Student: A phenylalanine on the target's C-terminal tail stands out in this site, beside helices bearing leucines and acidic side chains. The target is a helix-turn-helix transcriptional regulator from Gammaproteobacteria, and the binder is an antibody Fv.

Target: MSNLQQPTLAVDRIISRAEFRSLTGISRTTEWRLSQKGLLPDCVIIDNVNLGYRESSYGIWLDKNSFAA

Starting binder: VH: QVQLVQSGAEVKKPGASVKVSCKASGYTFRYYPIHWVRQAPGQGLEWMGRILPLGGRTKYAPRLQDRVTMTRDTSTSTVYMELSSLRSEDTAVYYCARSPNIKRDYWGQGTTVTVSS VL: DVVMTQSPLSLPVTLGQPASISCKSSQSLLDEFGIMSLNWFQQRPGQSPRRLIYWASNRASGVPDRFSGSGSGTDFTLKISRVEAEDVGVYYCMQSLQGPLTFGQGTRLEIK

In silico complex, binder last:
């Protein structure tokens, strides 16, 4: 019992694909090309619908790609 | 009406430190990196580093990494750049700039830092 | 570090005439995404810099169409088709492929 501690849940909302393109300036074509190479943030897929990207995954992706303005 | 508003001009002696603030408004602060770029009188632009408000991670120019620290305060939408062990060569205008919305950037008005003995 | 070299460093131009500024990088600026990571900035007298061109050839928002960028690999050009009085200032190329981000030396455009 004492070793079972719920982690503090951070807000980890989903950034829609349209919002992601707006934030980054990446076109739909570029987003598709990057998805084929596995170079996008981790996405949330429900019933074969890509709902977008977790905020935490966006942050990690930005850190790796912040020089690619 | 994205705005980056910087703190006022500073006059410092060699060996001191300076901390410049850059307050962001008009957009979602956490989602956009903030860069710092400086310009010595009559000289070109020098990139100093950038901070990601989402998570607070930083990258610094190697020439400055031992003397520069960038932080942010998400509650006030403000980033800070601190440069220590100041030298006369650090006399410059210091700019913050928002990226990566590549189609449009936004720059602070610049903060003049003068280092003189 | 990626070295960015601009020429000319001083560019006097007659109003209404074209201007051309060269920028060369010490290595290819093509990234793994297929993007040419080259940017152009303008700094008018007494003002903060502003982005003119991103990805070598795309105009930033609000930039007049008399500005155009071209080039690939290591050789890039900024062109102004018809210079206007408001175009006076210093122009910088900058590579955004890898850290540290680096600027060219600047090209001062003046009306003669």
């Amino acid at each position: 019992m004492s070793n079972l501690q719920q982690p503090t849940l951070a807000v980890d909302r989903i950034i829609s694909r349209a919002e992601f393109r707006s934030l980054t300036g990446i076109s739909r074509t570029t987003e598709w090309r990057l998805s084929q190479k596995g170079l996008l943030p981790d996405c949330v897929i429900i019933d074969n619908v890509n709902l977008g990207y977790r905020e935490s995954s966006y942050g990690i992706w930005l850190d790796k790609n912040s020089f690619a303005a | 009406q994205v705005q980056l508003v910087q703190s006022g001009a500073e006059v410092k002696k060699p060996g001191a430190s300076v901390k410049v603030s850059c307050k962001a408004s008009g957009y979602t602060f956490r989602y956009y990196p903030i860069h710092w770029v400086r310009q010595a009188p009559g000289q070109g632009l020098e990139w100093m580093g950038r901070i990601l408000p989402l998570g607070g991670r930083t990258k610094y120019a190697p020439r400055l990494q031992d003397r520069v620290t960038m932080t942010r305060d998400t509650s006030t939408s403000t980033v800070y750049m601190e440069l220590s062990s100041l030298r006369s060569e650090d006399t410059a205008v210091y700019y913050c700039a928002r990226s990566p919305n590549i189609k449009r950037d936004y720059w602070g008005q610049g903060t003049t830092v003068t280092v003189s003995s | 570090d990626v070295v960015m070299t601009q020429s000319p460093l001083s560019l006097p131009v007659t109003l209404g005439q074209p201007a051309s500024i060269s920028c060369k990088s010490s290595q290819s600026l093509l990234d793994e995404f297929g993007i040419m990571s080259l940017n152009w900035f303008q700094q008018r007298p007494g003002q903060s810099p502003r982005r003119l061109i991103y990805w070598a050839s795309n105009r930033a928002s609000g930039v007049p169409d008399r500005f155009s960028g071209s080039g690939s690999g290591t050789d890039f050009t900024l062109k102004i088709s018809r210079v206007e009085a408001e175009d006076v200032g210093v122009y910088y190329c900058m590579q955004s492929l890898q850290g540290p981000l680096t600027f060219g030396q600047g090209t001062r455009l003046e009306i003669k």

Tutor: Every structure and binding outcome here is a prediction from a modelled interface, not a measurement. HC and LC mark the binder's heavy and light chains, each numbered sequentially.

Student: After HC L54H+N101Y, does the antibody bind more or less avidly?

Tutor: Far less avidly, the prediction suggests. In the starting design, HC L54 rests against target E55, and HC N101 hydrogen-bonds to the backbone of target S22. Rings may fit these spots poorly, but the variant has no reliable modelled placement, and neither swap can be singled out.

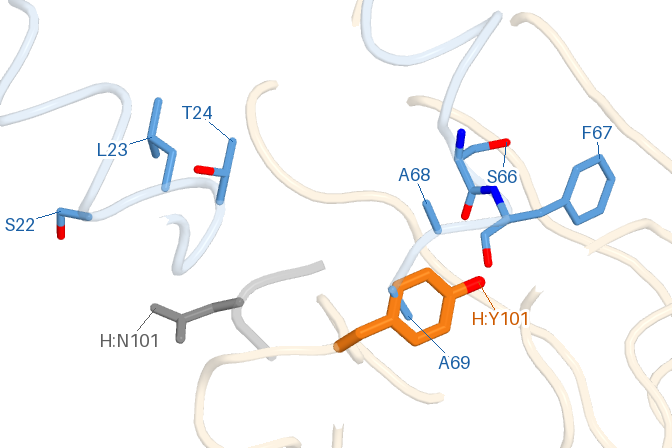
HC N101Y is overlaid on the earlier pose near target S22 and T24, with the old side chain gray, the new one orange and target residues blue. Each close-up shows one of several predicted models, with close polar atoms joined by dashes; the text follows the consensus of the predictions, so the two can differ.

Student: Does HC R30Y+R57K+P100Q with LC Q98I favour or disfavour binding?

Tutor: It strongly disfavours predicted binding. HC R30 and R57 form salt bridges with target E55 and D63, HC P100 lies against target L62, and LC Q98 grazes target F67. The new contacts are uncertain, though tyrosine cannot replace arginine's charge.

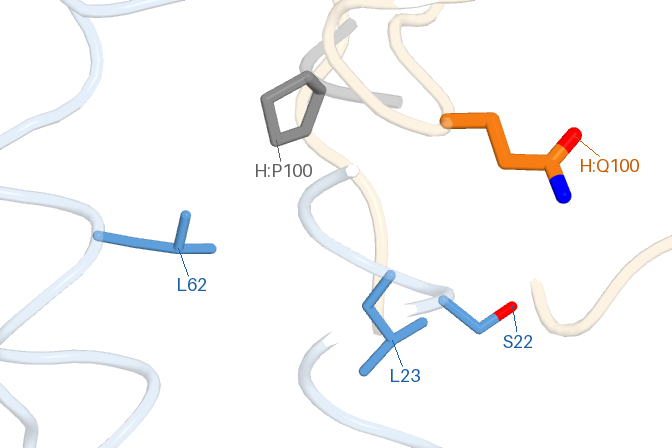
HC P100Q is overlaid on the earlier pose near target S22, L23 and L62.

Student: What's HC Y32V+P100R+I102L with LC F33Q likely to do?

Tutor: Likely diminish binding sharply, by the prediction. The original side chains meet target L23, L62, A69 and L39, respectively, all nonpolar. Arginine and glutamine may suit such surfaces badly, but there is no trustworthy pose to check.

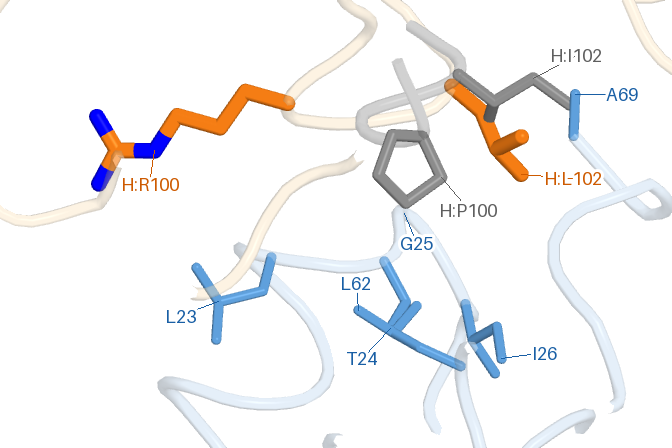
HC P100R+I102L is superimposed on the earlier pose beside target L23, I26, L62 and A69.

Student: Is binding more or less avid after HC Y31F+L54T with LC W55Y+S96G?

Tutor: Less avid, as modelled. HC Y31 nestles among target I15, L23 and Y58 while hydrogen-bonding to R13 and E55, so losing its hydroxyl could matter. However, the other swaps also alter contact points: HC L54 on target E55, LC W55 at the backbone of target A69, and LC S96 lightly on the tail. Where this variant sits is unclear.

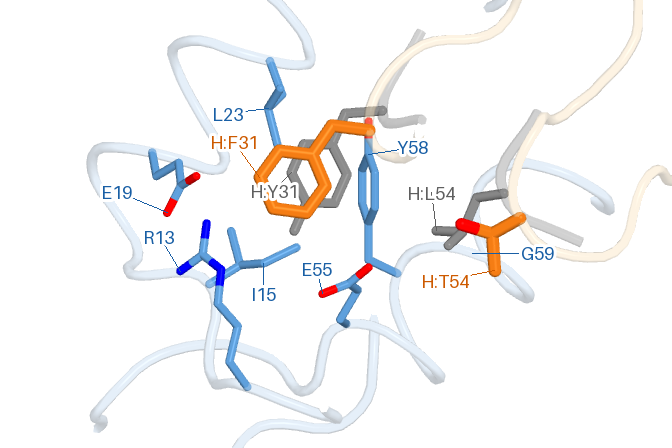
HC Y31F+L54T is shown with target R13, I15, L23, E55 and Y58.

Student: Would HC P33E with LC W55Y favour binding or disfavour it?

Tutor: It is predicted to disfavour it. HC P33 leans on target L62, an unpromising neighbour for a carboxylate, and LC W55 hydrogen-bonds to the backbone of target A69. With no dependable pose, either swap could be responsible.

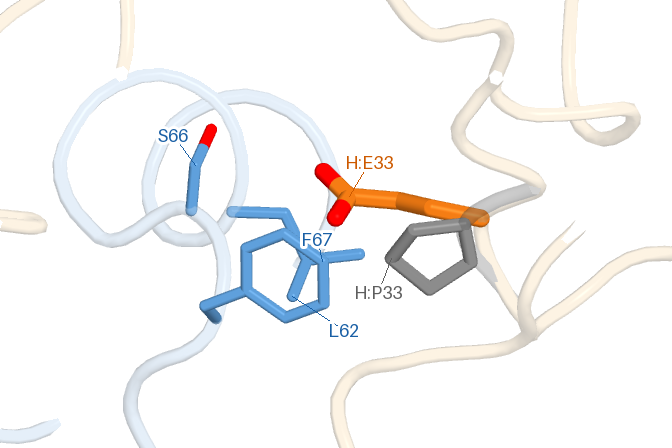
HC P33E appears beside target L62, S66 and F67.

Student: What should I expect from HC Y31E+H35Q+R50N+P100L?

Tutor: Much weaker predicted binding. HC R50 normally pairs with target D63 and hydrogen-bonds to S66, which HC H35 just brushes, while HC P100 meets target L62. The variant cannot be placed with confidence. Plausibly, removing a positive charge and trading the HC Y31 ring for an acid near target E55 both suit this acidic helix poorly.

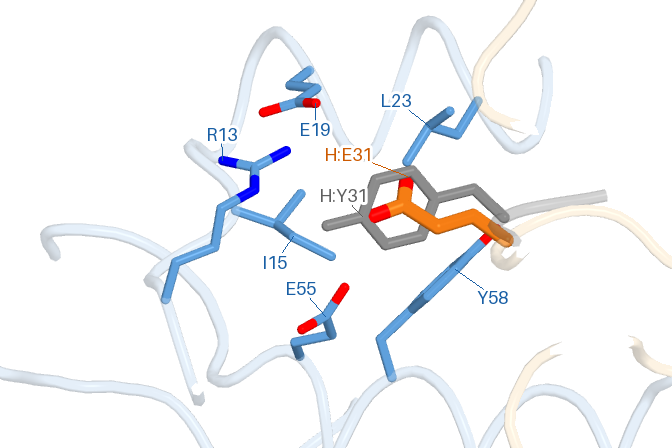
HC Y31E is overlaid on the earlier pose among target R13, E19, E55 and Y58.

Student: After HC G55Y with LC L97S, does it bind more or less avidly?

Tutor: Apparently neither; predicted binding is about unchanged. The new tyrosine reaches target G59, where glycine makes no lasting contact, while the LC swap gives up a faint touch on target F67. HC P33 and I102 also lose their packing on target L62 and A69, so gains and losses may cancel. The starting design remains the current lead.

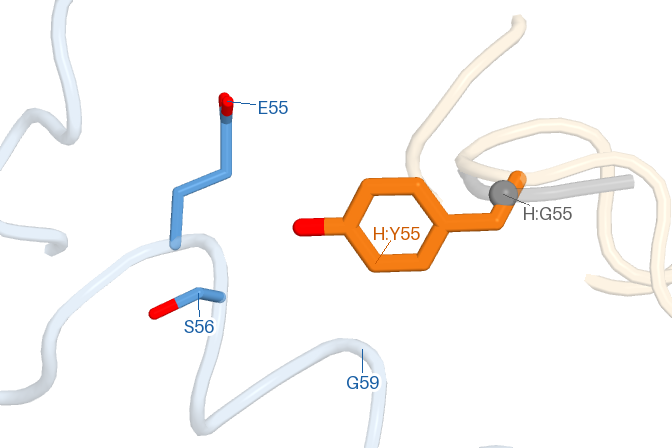
HC G55Y is shown near target E55, S56 and G59.

Student: Does HC S99L with LC I35F favour or disfavour binding?

Tutor: It greatly favours predicted binding, and both swaps enter the current lead. LC I35 has no stable contact, whereas LC F35 settles against target F67, the tail's phenylalanine. HC 99 merely loses a slight brush with target A69. Aromatic packing is a tempting explanation, but the swaps come together and the pose moves, shedding contacts such as HC P33 on target L62 and the HC R50 bond to target S66.

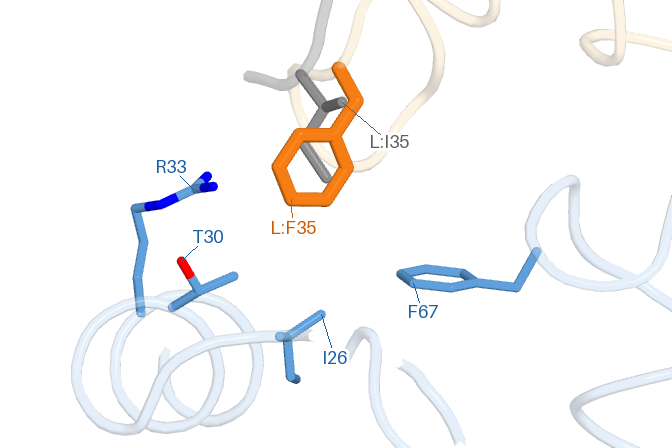
LC I35F appears with target I26, T30, R33 and F67.

Student: What's HC Y32I+R57W likely to do?

Tutor: Likely diminish binding greatly, according to the model. HC I32 still meets target L23, and HC W57 keeps arginine's packing on target D63 while adding G59 and I60. HC P33 even regains target L62. These contacts don't explain the drop.

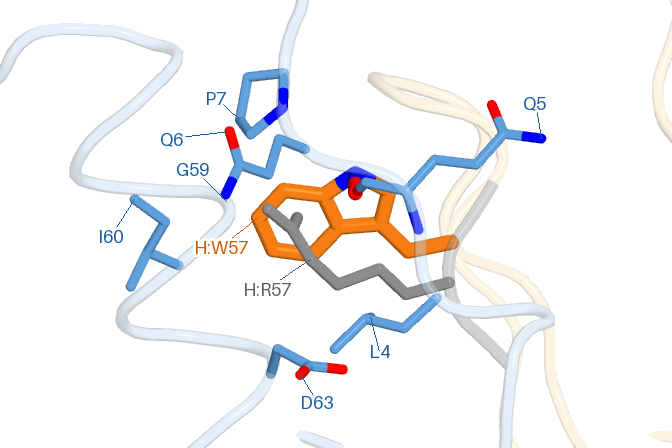
HC R57W is shown with target G59, I60 and D63.

Student: Is binding more or less avid with HC P100D and LC E32K?

Tutor: More avid, it seems from the prediction, so this becomes the current lead. HC P100 has no steady partner by now, but aspartate hydrogen-bonds to target S66 and the F67 backbone. LC 32 trades packing on target L39 for a hydrogen bond to N65. The pose also adjusts, bringing HC N101 to target S22 and T24. Polar groups may suit the start of the tail, though neither swap is isolated.

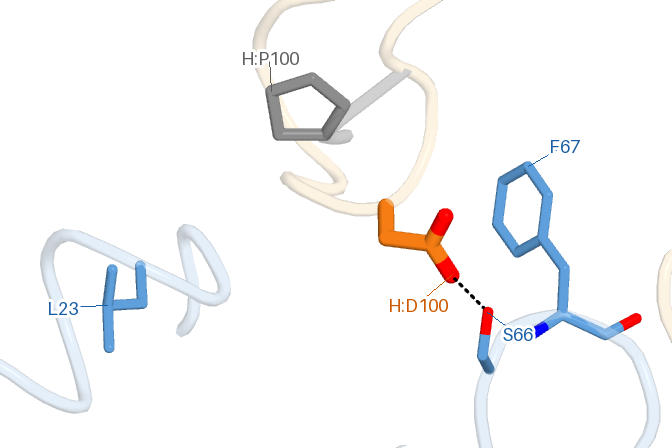
HC P100D appears beside target L23, S66 and F67.

Student: Does HC P33L+D100P with LC L97V+G99L favour or disfavour binding?

Tutor: It does neither in the prediction, and the current lead stands. The binder repositions: HC 33 leaves target L62 for A68 and A69, and HC 100 exchanges its hydrogen bonds for packing on target A69. LC V97 gains a backbone hydrogen bond with target S66, which LC L99 skims. The new tail contacts may offset those lost.

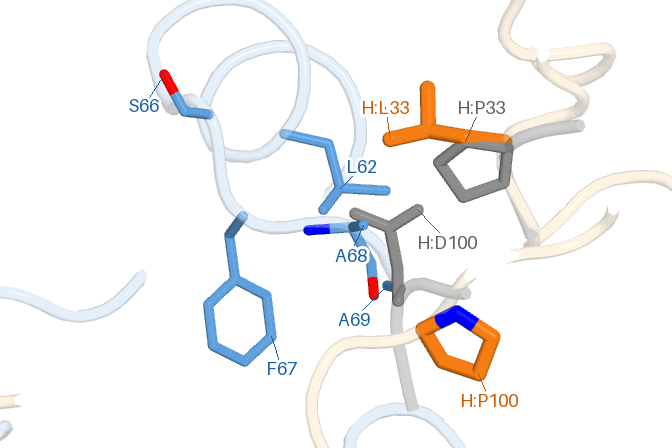
HC P33L+D100P is shown with target L62, S66, A68 and A69.

Student: What is the likely effect of HC R50L+L54Y+K103D with LC F33E?

Tutor: A large fall in predicted binding. In the current lead, LC F33 tucks against target L34, L39, W61 and N65, a largely hydrophobic patch that probably resists glutamate. Leucine cannot keep the HC R50 salt bridge to target D63, and HC L54 and K103, resting on target E55 and G25, change too. No convincing pose emerges to separate these effects.

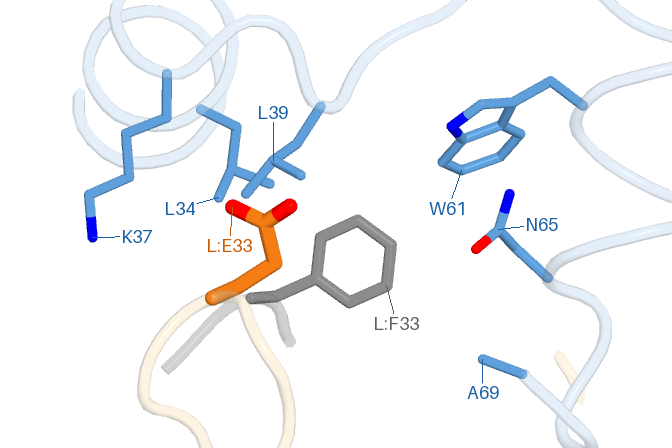
LC F33E is superimposed on the earlier pose among target L34, L39, W61 and N65.

Student: After HC L54K with LC K32E, does it bind more or less avidly?

Tutor: Less avidly, as computed. HC 54 replaces packing on target E55 with a salt bridge, but LC 32 loses its hydrogen bond to target N65 and only grazes that area. This fits a preference for lysine at LC 32, although losing the HC leucine may also cost something.

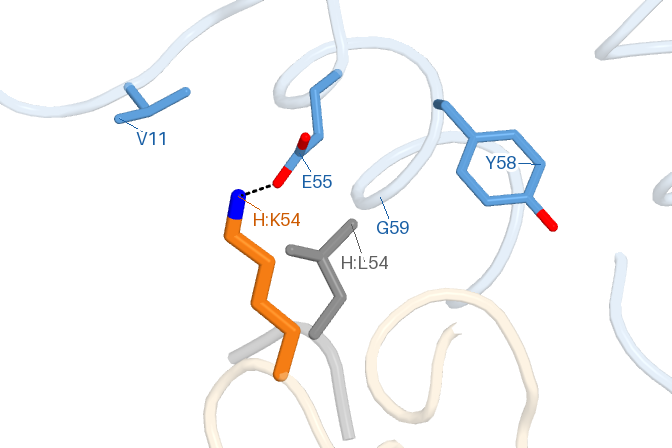
HC L54K appears near target E55, Y58 and G59.

Student: Would HC P33L+R57Y with LC D31N+G99L favour or disfavour binding?

Tutor: It favours predicted binding, and these swaps join the current lead. HC L33 keeps proline's contact with target L62. HC Y57 gives up the salt bridge to target D63 but lies across G59 and D63, perhaps using the room glycine leaves. LC N31 and L99 only brush target S66. Meanwhile, HC R50 loses its own salt bridge and gains bonds to the backbone of target N65 and A69, and HC H35 meets that alanine. A better hold on the tail may contribute, but no single swap earns the credit.

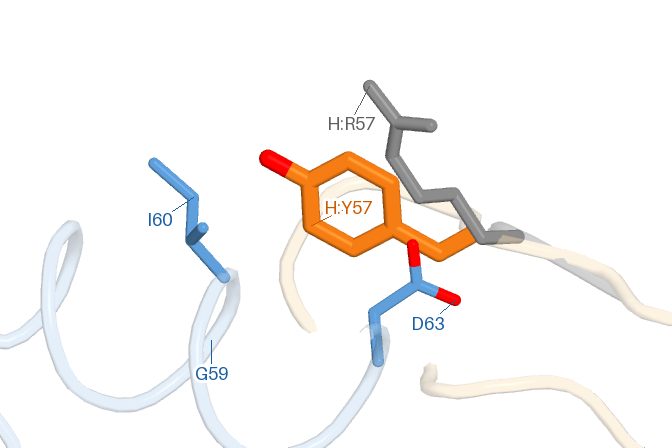
HC R57Y is shown with target G59, I60 and D63.

Student: What's HC R30I with LC S96L likely to do?

Tutor: Likely diminish binding, the model suggests. Isoleucine scarcely reaches target E55, so that salt bridge disappears. LC L96 meets target A69 as serine does, but HC R50 and LC R51 lose hydrogen bonds to the tail's backbone, with HC R50 pairing with target D63 again. Either disturbance could matter.

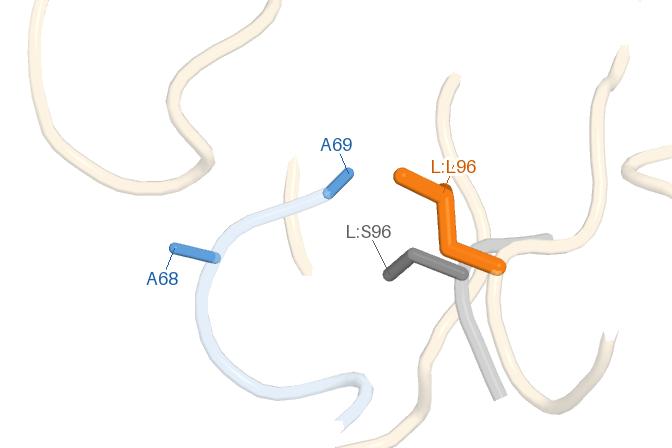
LC S96L appears beside target A68 and A69.

Student: Which design comes out best overall?

Tutor: The one carrying HC P33L+R57Y+S99L+P100D and LC D31N+E32K+I35F+G99L. It has a confidently modelled interface and is predicted to bind far better than the start.

Final binder: VH: QVQLVQSGAEVKKPGASVKVSCKASGYTFRYYLIHWVRQAPGQGLEWMGRILPLGGYTKYAPRLQDRVTMTRDTSTSTVYMELSSLRSEDTAVYYCARLDNIKRDYWGQGTTVTVSS VL: DVVMTQSPLSLPVTLGQPASISCKSSQSLLNKFGFMSLNWFQQRPGQSPRRLIYWASNRASGVPDRFSGSGSGTDFTLKISRVEAEDVGVYYCMQSLQLPLTFGQGTRLEIK

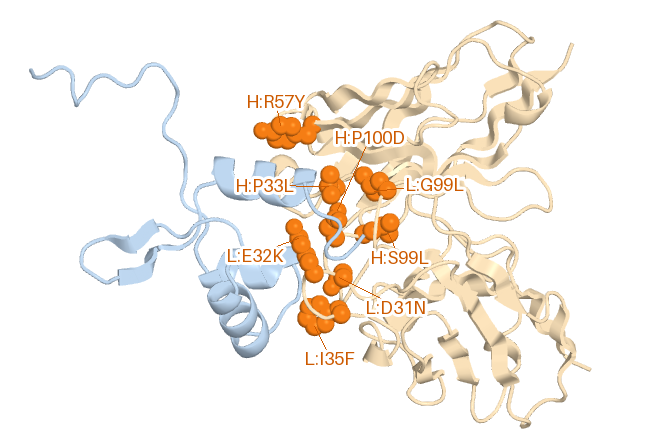
The whole final complex shows the target in pale blue and the binder in pale orange, with side chains changed from the start as orange spheres.

Student: So what does this target want from a binder?

Tutor: Around target E55, the predictions favour a positive charge at HC 30, leucine at HC 54, and a tyrosine at HC 31 that both packs and hydrogen-bonds. Further along that helix, leucines at HC 33 and 52 cover target L62, HC Y57 lies over target G59, and HC K59 pairs with target D63. LC F33 supplies a ring for the patch around target L39, W61 and F67.

The tail seems to want hydrogen-bond donors, here HC R50 and LC R51 for its backbone and LC K32 for target N65, with HC I102 and LC W55 against target F67. LC F35 and HC D100 arrive in improved variants but show no steady contact in the final model, so their roles are less certain.

The predictions argue against acids at HC 31, HC 33 or LC 33, and against removing the arginines at HC 30 and 50, though all these warnings come from combined swaps. Avoid trusting added contacts alone: a bigger ring or a new salt bridge can accompany weaker predicted binding.